# Mutating a nanobody against a Methylomonas 4'-phosphopantetheinyl transferase domain-containing protein

Target sequence: MLRANFVDVWYADLERLDLGALRALDALLPDRERGLVQAYKRLEQRHRFVAVRGLLRRTLAGYLGVEPQELVFELGEFGKPALQAAELYFNISHSGAHLLIAVADFGPVGVDVETVRAGRNLHALAGRCFSGREYRDWAALPADQQLPGFYRLWVKKEAFVKAVGRGIAAGLELCEFAVEPGGQVAAIPAEFGVAGDWSAVELQLGDANAAAALVVPNKPYAFSCRKLEPGG

Starting nanobody, numbered sequentially: QVQLVESGGGLVQAGGSLRLSCAASGFTFPPLKMAWYRQAPGKEREWVAAIYIYTGKLKYADSVKGRFTISRDNAKNTVYLQMNSLKPEDTAVYYCYVFDTGDYWGQGTQVTVSA

Structure prediction before any mutation:
Amino acid sequence: MLRANFVDVWYADLERLDLGALRALDALLPDRERGLVQAYKRLEQRHRFVAVRGLLRRTLAGYLGVEPQELVFELGEFGKPALQAAELYFNISHSGAHLLIAVADFGPVGVDVETVRAGRNLHALAGRCFSGREYRDWAALPADQQLPGFYRLWVKKEAFVKAVGRGIAAGLELCEFAVEPGGQVAAIPAEFGVAGDWSAVELQLGDANAAAALVVPNKPYAFSCRKLEPGG
Amino acid sequence: QVQLVESGGGLVQAGGSLRLSCAASGFTFPPLKMAWYRQAPGKEREWVAAIYIYTGKLKYADSVKGRFTISRDNAKNTVYLQMNSLKPEDTAVYYCYVFDTGDYWGQGTQVTVSA
């Protein structure tokens, strides 16, 4: 049987990794990356780098049938990492204890997770980062829907910017999304096609304090979202 | 609940053949890797063969190359190990292994190769 196009999302709770798991993941890093770990001053930063990069390498190596240490990453023009041999598309995001790894075989993928934080000045952030239409539609939501609506919009916009490889340089005003739950791309620069060329998925991680989204080209694909189980 | 059930082990004379099977259940999606390991008395468990599901790549330990073949039934989550030209050194408990959200192991099946 021919394999259909796919997008797999793997998510992990970084706080569930014990020291044994971290040592196993550290062993998956090539020497260059182990050197980068030692540049971090705080132990928790070292552990986070090992966890995030080790899980990324293990996951991608599982698809490619290679040793995790053998993977070679390149940075795109705007800093998005990619595999040198480009057999798969991937994107990674982490915030707080949450890690997402998206893997696709048919086109660029973007994924974003954000820790939901009450008490931030959402109107100031939205005013700087959302389009005028997005801001008005978001601000018109009921008060108890503005916090979840803000992060729902934020993660989809971040995932889109990552999918097109424009991360840091682009900012979130690059694209517009419809504000309601399940809202899709409403407007993008013509260089990225038309709005209907893209699909956005709101990812349910089972944690009310996290918002997450996936953006991929709008093609038929098989989708999975799987939680990595800590060793026991 | 994930379950791995091995079968096909037994006693065979040197030079003979056996085919091991591993039926995997409880996976919603295809796993990333399926493999066979073995453990002889008094030795550590060692890797034997693997199939990487996405690419279809097959890999073998040097000690079994040319004699063993790993394969998978695409319609079932079943992996096989065809063992030909068996030697007394192949005597071991053979374990099915699946890598997906974690590491999953079967209970093992005994293979005994008599001289």

All structures and binding effects here were predicted by computer, not measured.

## 1. Pro30Ser + Tyr52Arg + Asp100Ala

In the starting design, the first reference, CDR1's Pro30 made a backbone hydrogen bond to target Arg226, CDR2's Tyr52 lay against target Gly65, and CDR3's Asp100 formed a salt bridge with Arg226.

The variant's predicted affinity was far lower, and the reference stayed. No reliable binding pose emerged. Losing the aromatic ring or the salt bridge could have been responsible.

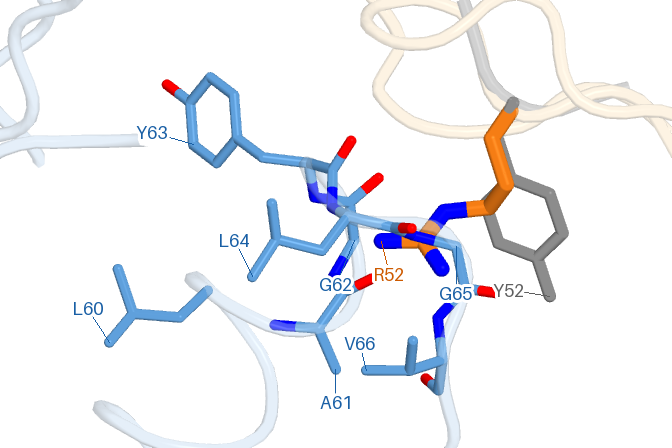
Tyr52Arg overlaid on the reference pose near target Ala61 to Val66, with the old side chain gray, the new one orange and the target blue. Here and below, any dashes link polar atoms that lie close in one sampled model; the text counts only contacts that most of the models share.

## 2. Leu32Ile + Lys57Leu + Asp100Phe

Leu32 in CDR1 nestled against target Trp10, Gly62 and Tyr63. Lys57 in CDR2 hydrogen-bonded to the target's Leu64 backbone, and Asp100 paired with its Arg226.

Predicted binding deteriorated sharply, so these mutations were dropped. The pose was uncertain, but leucine and phenylalanine cannot reproduce those polar side-chain contacts, and isoleucine's branching may have fitted poorly.

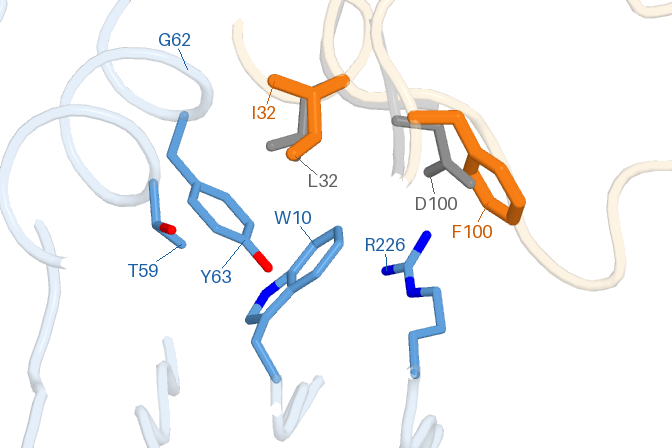
Leu32Ile and Asp100Phe overlaid on the reference pose near target Trp10, Tyr63 and Arg226.

## 3. Tyr52Phe

This mutation removed only the hydroxyl from the ring resting on target Gly65.

The modelled hold on the target tightened, making this the new reference. Phe52 still covered Gly65, and CDR3's Asp103 gained a salt bridge with target Arg58. Glycine leaves backbone exposed for a flat ring to lie on, apparently with no need for a hydroxyl. The contacts did not explain why the bridge formed in another loop.

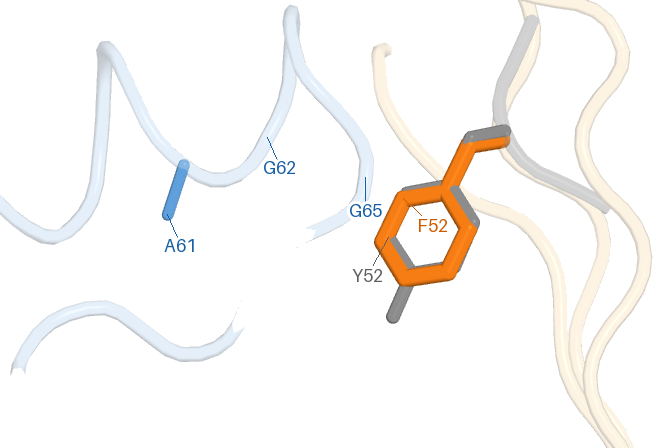
Tyr52Phe beside target Ala61, Gly62 and Gly65.

## 4. Pro30Ser + Phe99Met + Thr101Ser

Pro30 bonded through its backbone to target Arg226. In CDR3, Phe99 leaned on target Arg58, while Thr101 touched target Arg226 and Lys227 and shared a backbone-to-backbone hydrogen bond with Glu229.

Swapped into the reference, the trio boosted predicted binding and was carried forward. Ser30 and Ser101 preserved the backbone bonds, though Ser101 lost the packing. Met99 stayed on Arg58, which gained hydrogen bonds to the binder's backbone at Asp100 and Gly102. Flexible methionine may have let the loop settle closer, but no mutation could be credited individually.

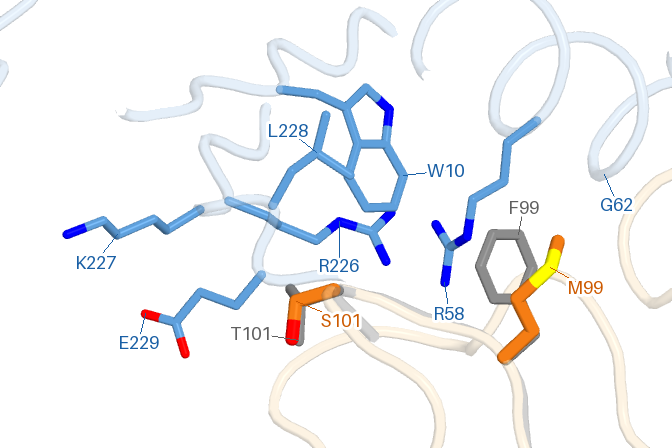
Phe99Met and Thr101Ser near target Arg58, Arg226 and Glu229.

## 5. Phe29Ala + Thr55Asn + Ser101Thr

Phe29 in CDR1 covered target Ser224 and Arg226, Thr55 in CDR2 touched target Leu64, and Ser101 held the backbone bond to target Glu229.

With these applied, computed binding went up, and the variant became the reference. Ala29 touched only Arg226, while Thr101 regained the packing on Arg226 and Lys227, plausibly through its methyl group. Asn55 hydrogen-bonded to Leu64's backbone, and the binder's Lys57 switched from that backbone to Gly65's. Donors probably suit this helix end, where carbonyls tend to be exposed, though the gain belonged to the whole set.

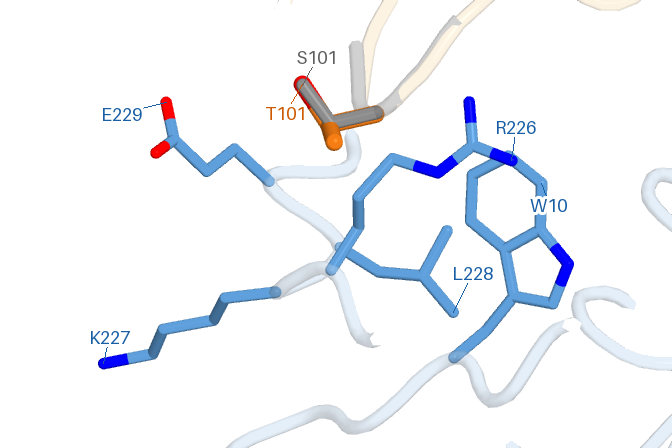
Ser101Thr beside target Arg226, Lys227 and Glu229.

## 6. Asp103Tyr

The binder's Asp103 was salt-bridged to target Arg58.

With tyrosine in place, predicted binding was much weaker than for the reference, which was retained. No dependable pose was found. Either the lost charge or the added bulk could have been the cause.

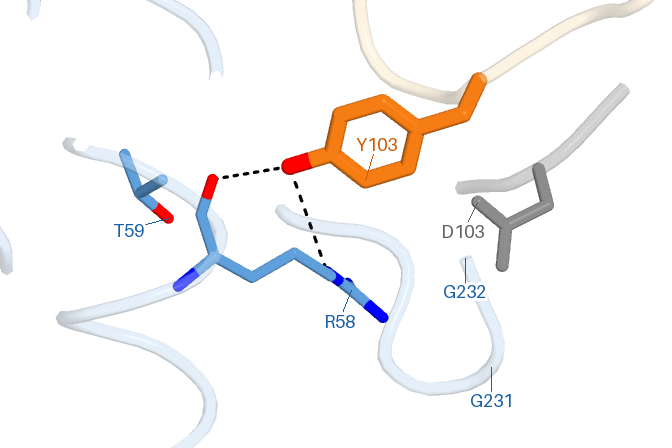
Asp103Tyr near target Arg58 and Thr59.

## 7. Asp103Gly

Here the side chain pairing with target Arg58 was removed altogether.

This variant also had far lower predicted affinity and was discarded without a convincing pose. Since both a large and a tiny replacement failed, the missing carboxylate was the simplest explanation, although glycine could also have loosened the loop.

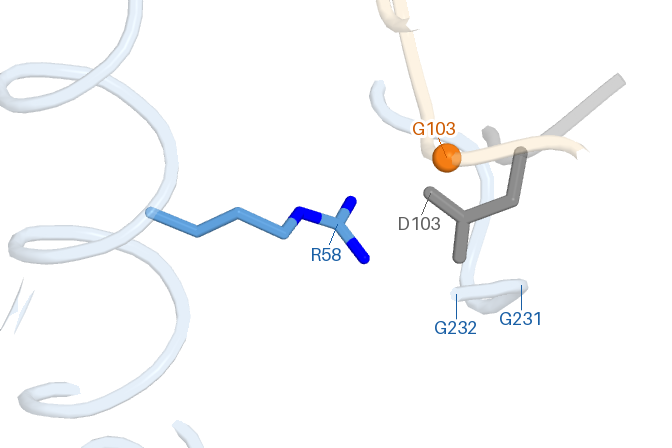
Asp103Gly near target Arg58, Gly231 and Gly232.

## 8. Tyr54Ile + Gly56Thr + Tyr104Phe

Tyr54 in CDR2 packed against target Phe6 and Tyr63 and made a backbone hydrogen bond with Arg3. The binder's Gly56 had no consistent contact, and its Tyr104 only grazed target Glu229.

Modelled binding deteriorated greatly, leaving the reference unchanged. The complex could not be placed reliably. Isoleucine may have matched the aromatic patch poorly, or threonine may have strained a turn that needed glycine.

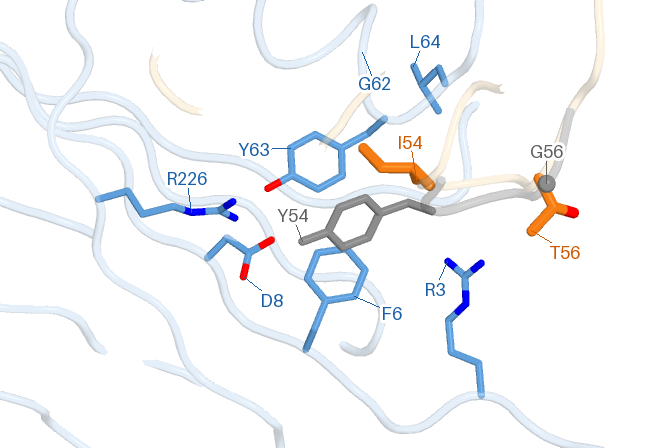
Tyr54Ile and Gly56Thr overlaid on the reference pose near target Arg3, Phe6 and Tyr63.

## 9. Phe52Leu

In the reference, the binder's Phe52 spanned target Gly62 and Gly65.

Leucine made the predicted hold much looser and was not kept. No trustworthy pose remained. Hydrophobicity alone seemed insufficient: tyrosine and phenylalanine both offered the glycines a broad, flat face, which leucine lacks.

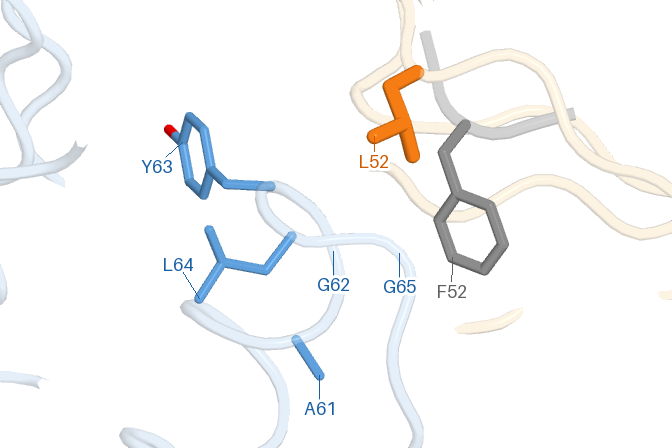
Phe52Leu beside target Gly62 and Gly65.

## 10. Ala29Pro + Phe52Leu + Asp103Asn

Ala29 touched target Arg226, Phe52 covered the two target glycines, and Asp103 paired with target Arg58.

Introduced into the reference, these mutations severely impaired computed binding and were rejected. The pose was again unresolved. Phe52Leu had done as much alone, so this revealed little about proline or the neutral asparagine.

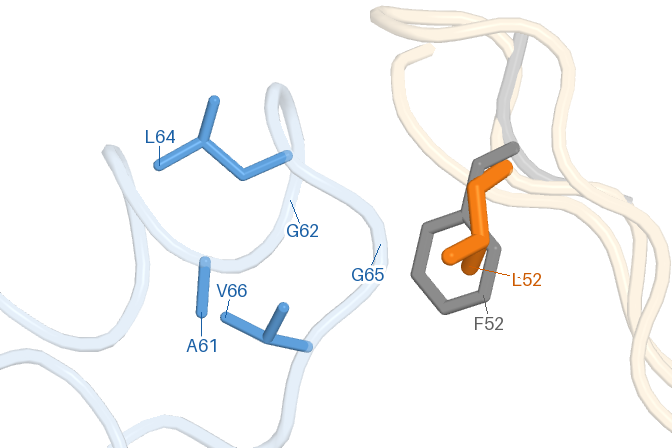
Phe52Leu overlaid on the reference pose near target Gly62 and Gly65.

## 11. Leu32Gln + Tyr54Ile + Thr101Lys

Leu32 and Tyr54 shared target Tyr63 and also touched its Trp10 and Phe6, respectively. Thr101 sat against target Arg226 and Lys227.

Predicted binding went down steeply, and the reference stood. With no credible pose, I could only suspect the polar glutamine among aromatics, the missing ring at 54, or a lysine beside two positive residues.

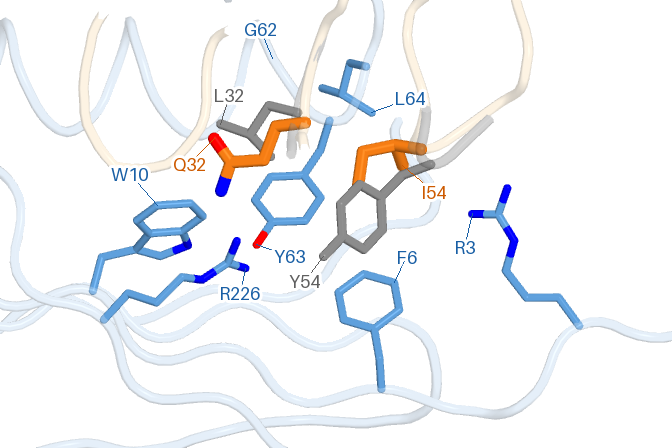
Leu32Gln and Tyr54Ile overlaid on the reference pose near target Phe6, Trp10 and Tyr63.

## 12. Phe52Val + Tyr54Phe + Lys59Arg

All three sat in CDR2: Phe52 on the target glycines, Tyr54 on target Phe6 and Tyr63, and Lys59 hydrogen-bonded to the target's Gly65 backbone.

With these in place, binding was predicted to be far weaker, so none was adopted. The binder's position was uncertain. Given the leucine result, the still smaller valine was the likeliest cause, leaving the two conservative swaps unjudged.

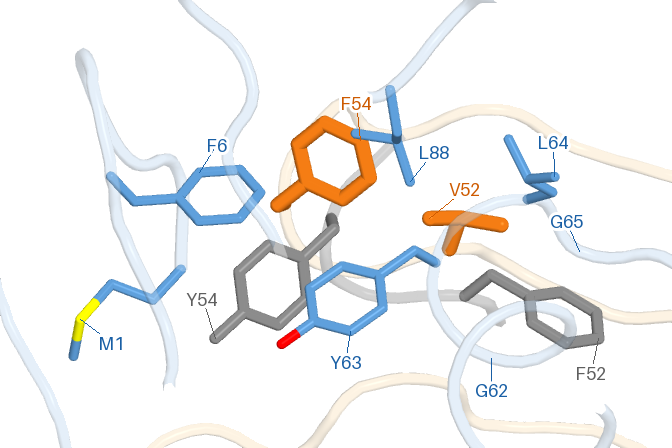
Phe52Val and Tyr54Phe near target Phe6, Tyr63 and Gly65.

## 13. Ile53Val + Asp100Ser + Thr101Ser

Ile53 in CDR2 had no lasting target contact. Asp100 held target Arg226 by charge and Arg58 through a backbone bond, while Thr101 lay along target Arg226 to Glu229.

The variant showed much lower computed affinity than the reference and was set aside, lacking a reliable pose. Ser101 had been tolerated in variant 4, which pointed toward the lost Asp100 charge without proving it.

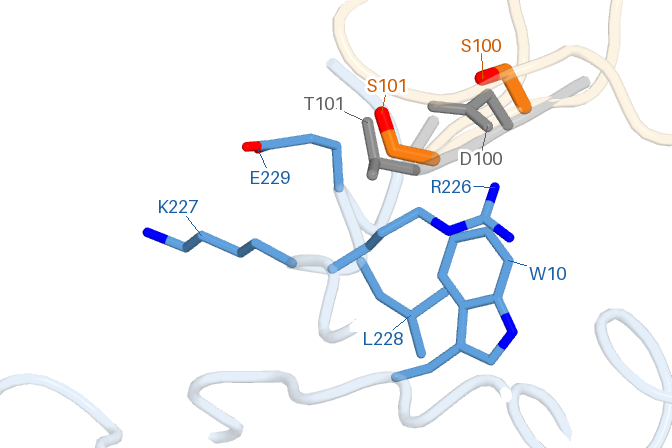
Asp100Ser and Thr101Ser near target Arg226, Lys227 and Glu229.

## 14. Thr28Gly + Phe52Glu + Thr101Tyr

Thr28 in CDR1 just brushed target Arg226, Phe52 rested on the target glycines, and Thr101 packed against target Arg226 and Lys227.

Predicted binding deteriorated heavily, and the reference was kept. No clear pose resulted. Glutamate probably made a poor substitute for a ring beside backbone carbonyls, and tyrosine may have crowded position 101.

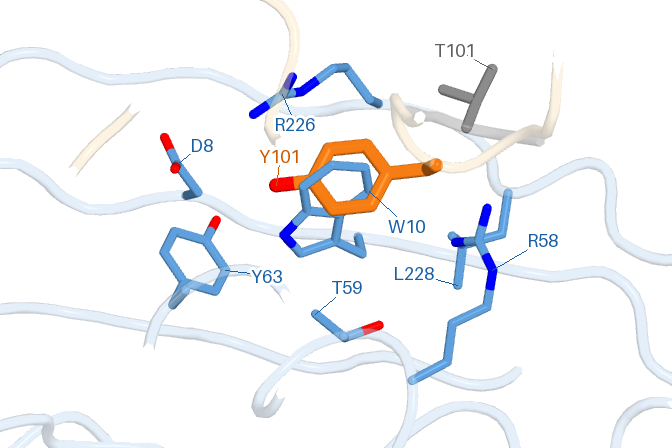
Thr101Tyr overlaid on the reference pose near target Trp10, Arg226 and Leu228.

## 15. Met99Phe

The binder's Met99 touched target Arg58 and Gly62, and this mutation restored the starting residue.

The modelled hold became far looser, with no dependable pose, so methionine stayed. Phenylalanine had been accommodated in the earliest designs, suggesting that the interface had since settled into an arrangement unsuited to a rigid ring.

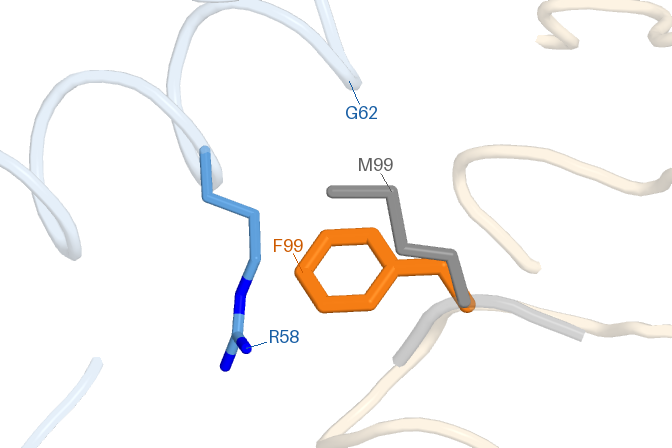
Met99Phe beside target Arg58 and Gly62.

## What this target wants from a binder

Variant 5 was best overall, with a confidently modelled interface and far better predicted binding than the start. It carried Phe29Ala + Pro30Ser + Tyr52Phe + Thr55Asn + Phe99Met.

Final sequence: QVQLVESGGGLVQAGGSLRLSCAASGFTASPLKMAWYRQAPGKEREWVAAIFIYNGKLKYADSVKGRFTISRDNAKNTVYLQMNSLKPEDTAVYYCYVMDTGDYWGQGTQVTVSA

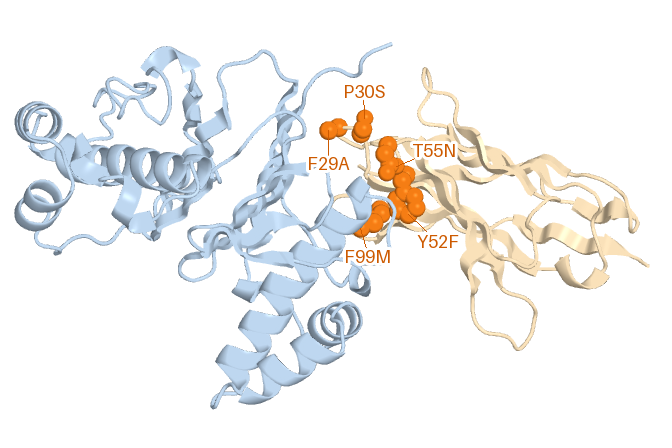
The final complex, with the target pale blue, the binder pale orange and side chains differing from the start as orange spheres.

The predictions favored phenylalanine at binder position 52 over target Gly62 and Gly65, flexible methionine at 99, and aspartate at 103 facing target Arg58. Single mutations supported each choice.

Evidence elsewhere came from contacts and combined mutations. It favored Asp100 opposite target Arg226, Leu32 and Tyr54 on the target's Phe6, Trp10 and Tyr63 patch, and donors at 55, 57 and 59 for the target's Leu64 and Gly65 backbone. Small residues sufficed at 29 and 30, and threonine at 101 combined packing with a backbone bond to target Glu229.

In this final context, the predictions argued against losing the ring at 52, restoring one at 99, or removing the charge at 103. More tentatively, they discouraged neutralizing 100 or putting bulky or positive side chains at 101.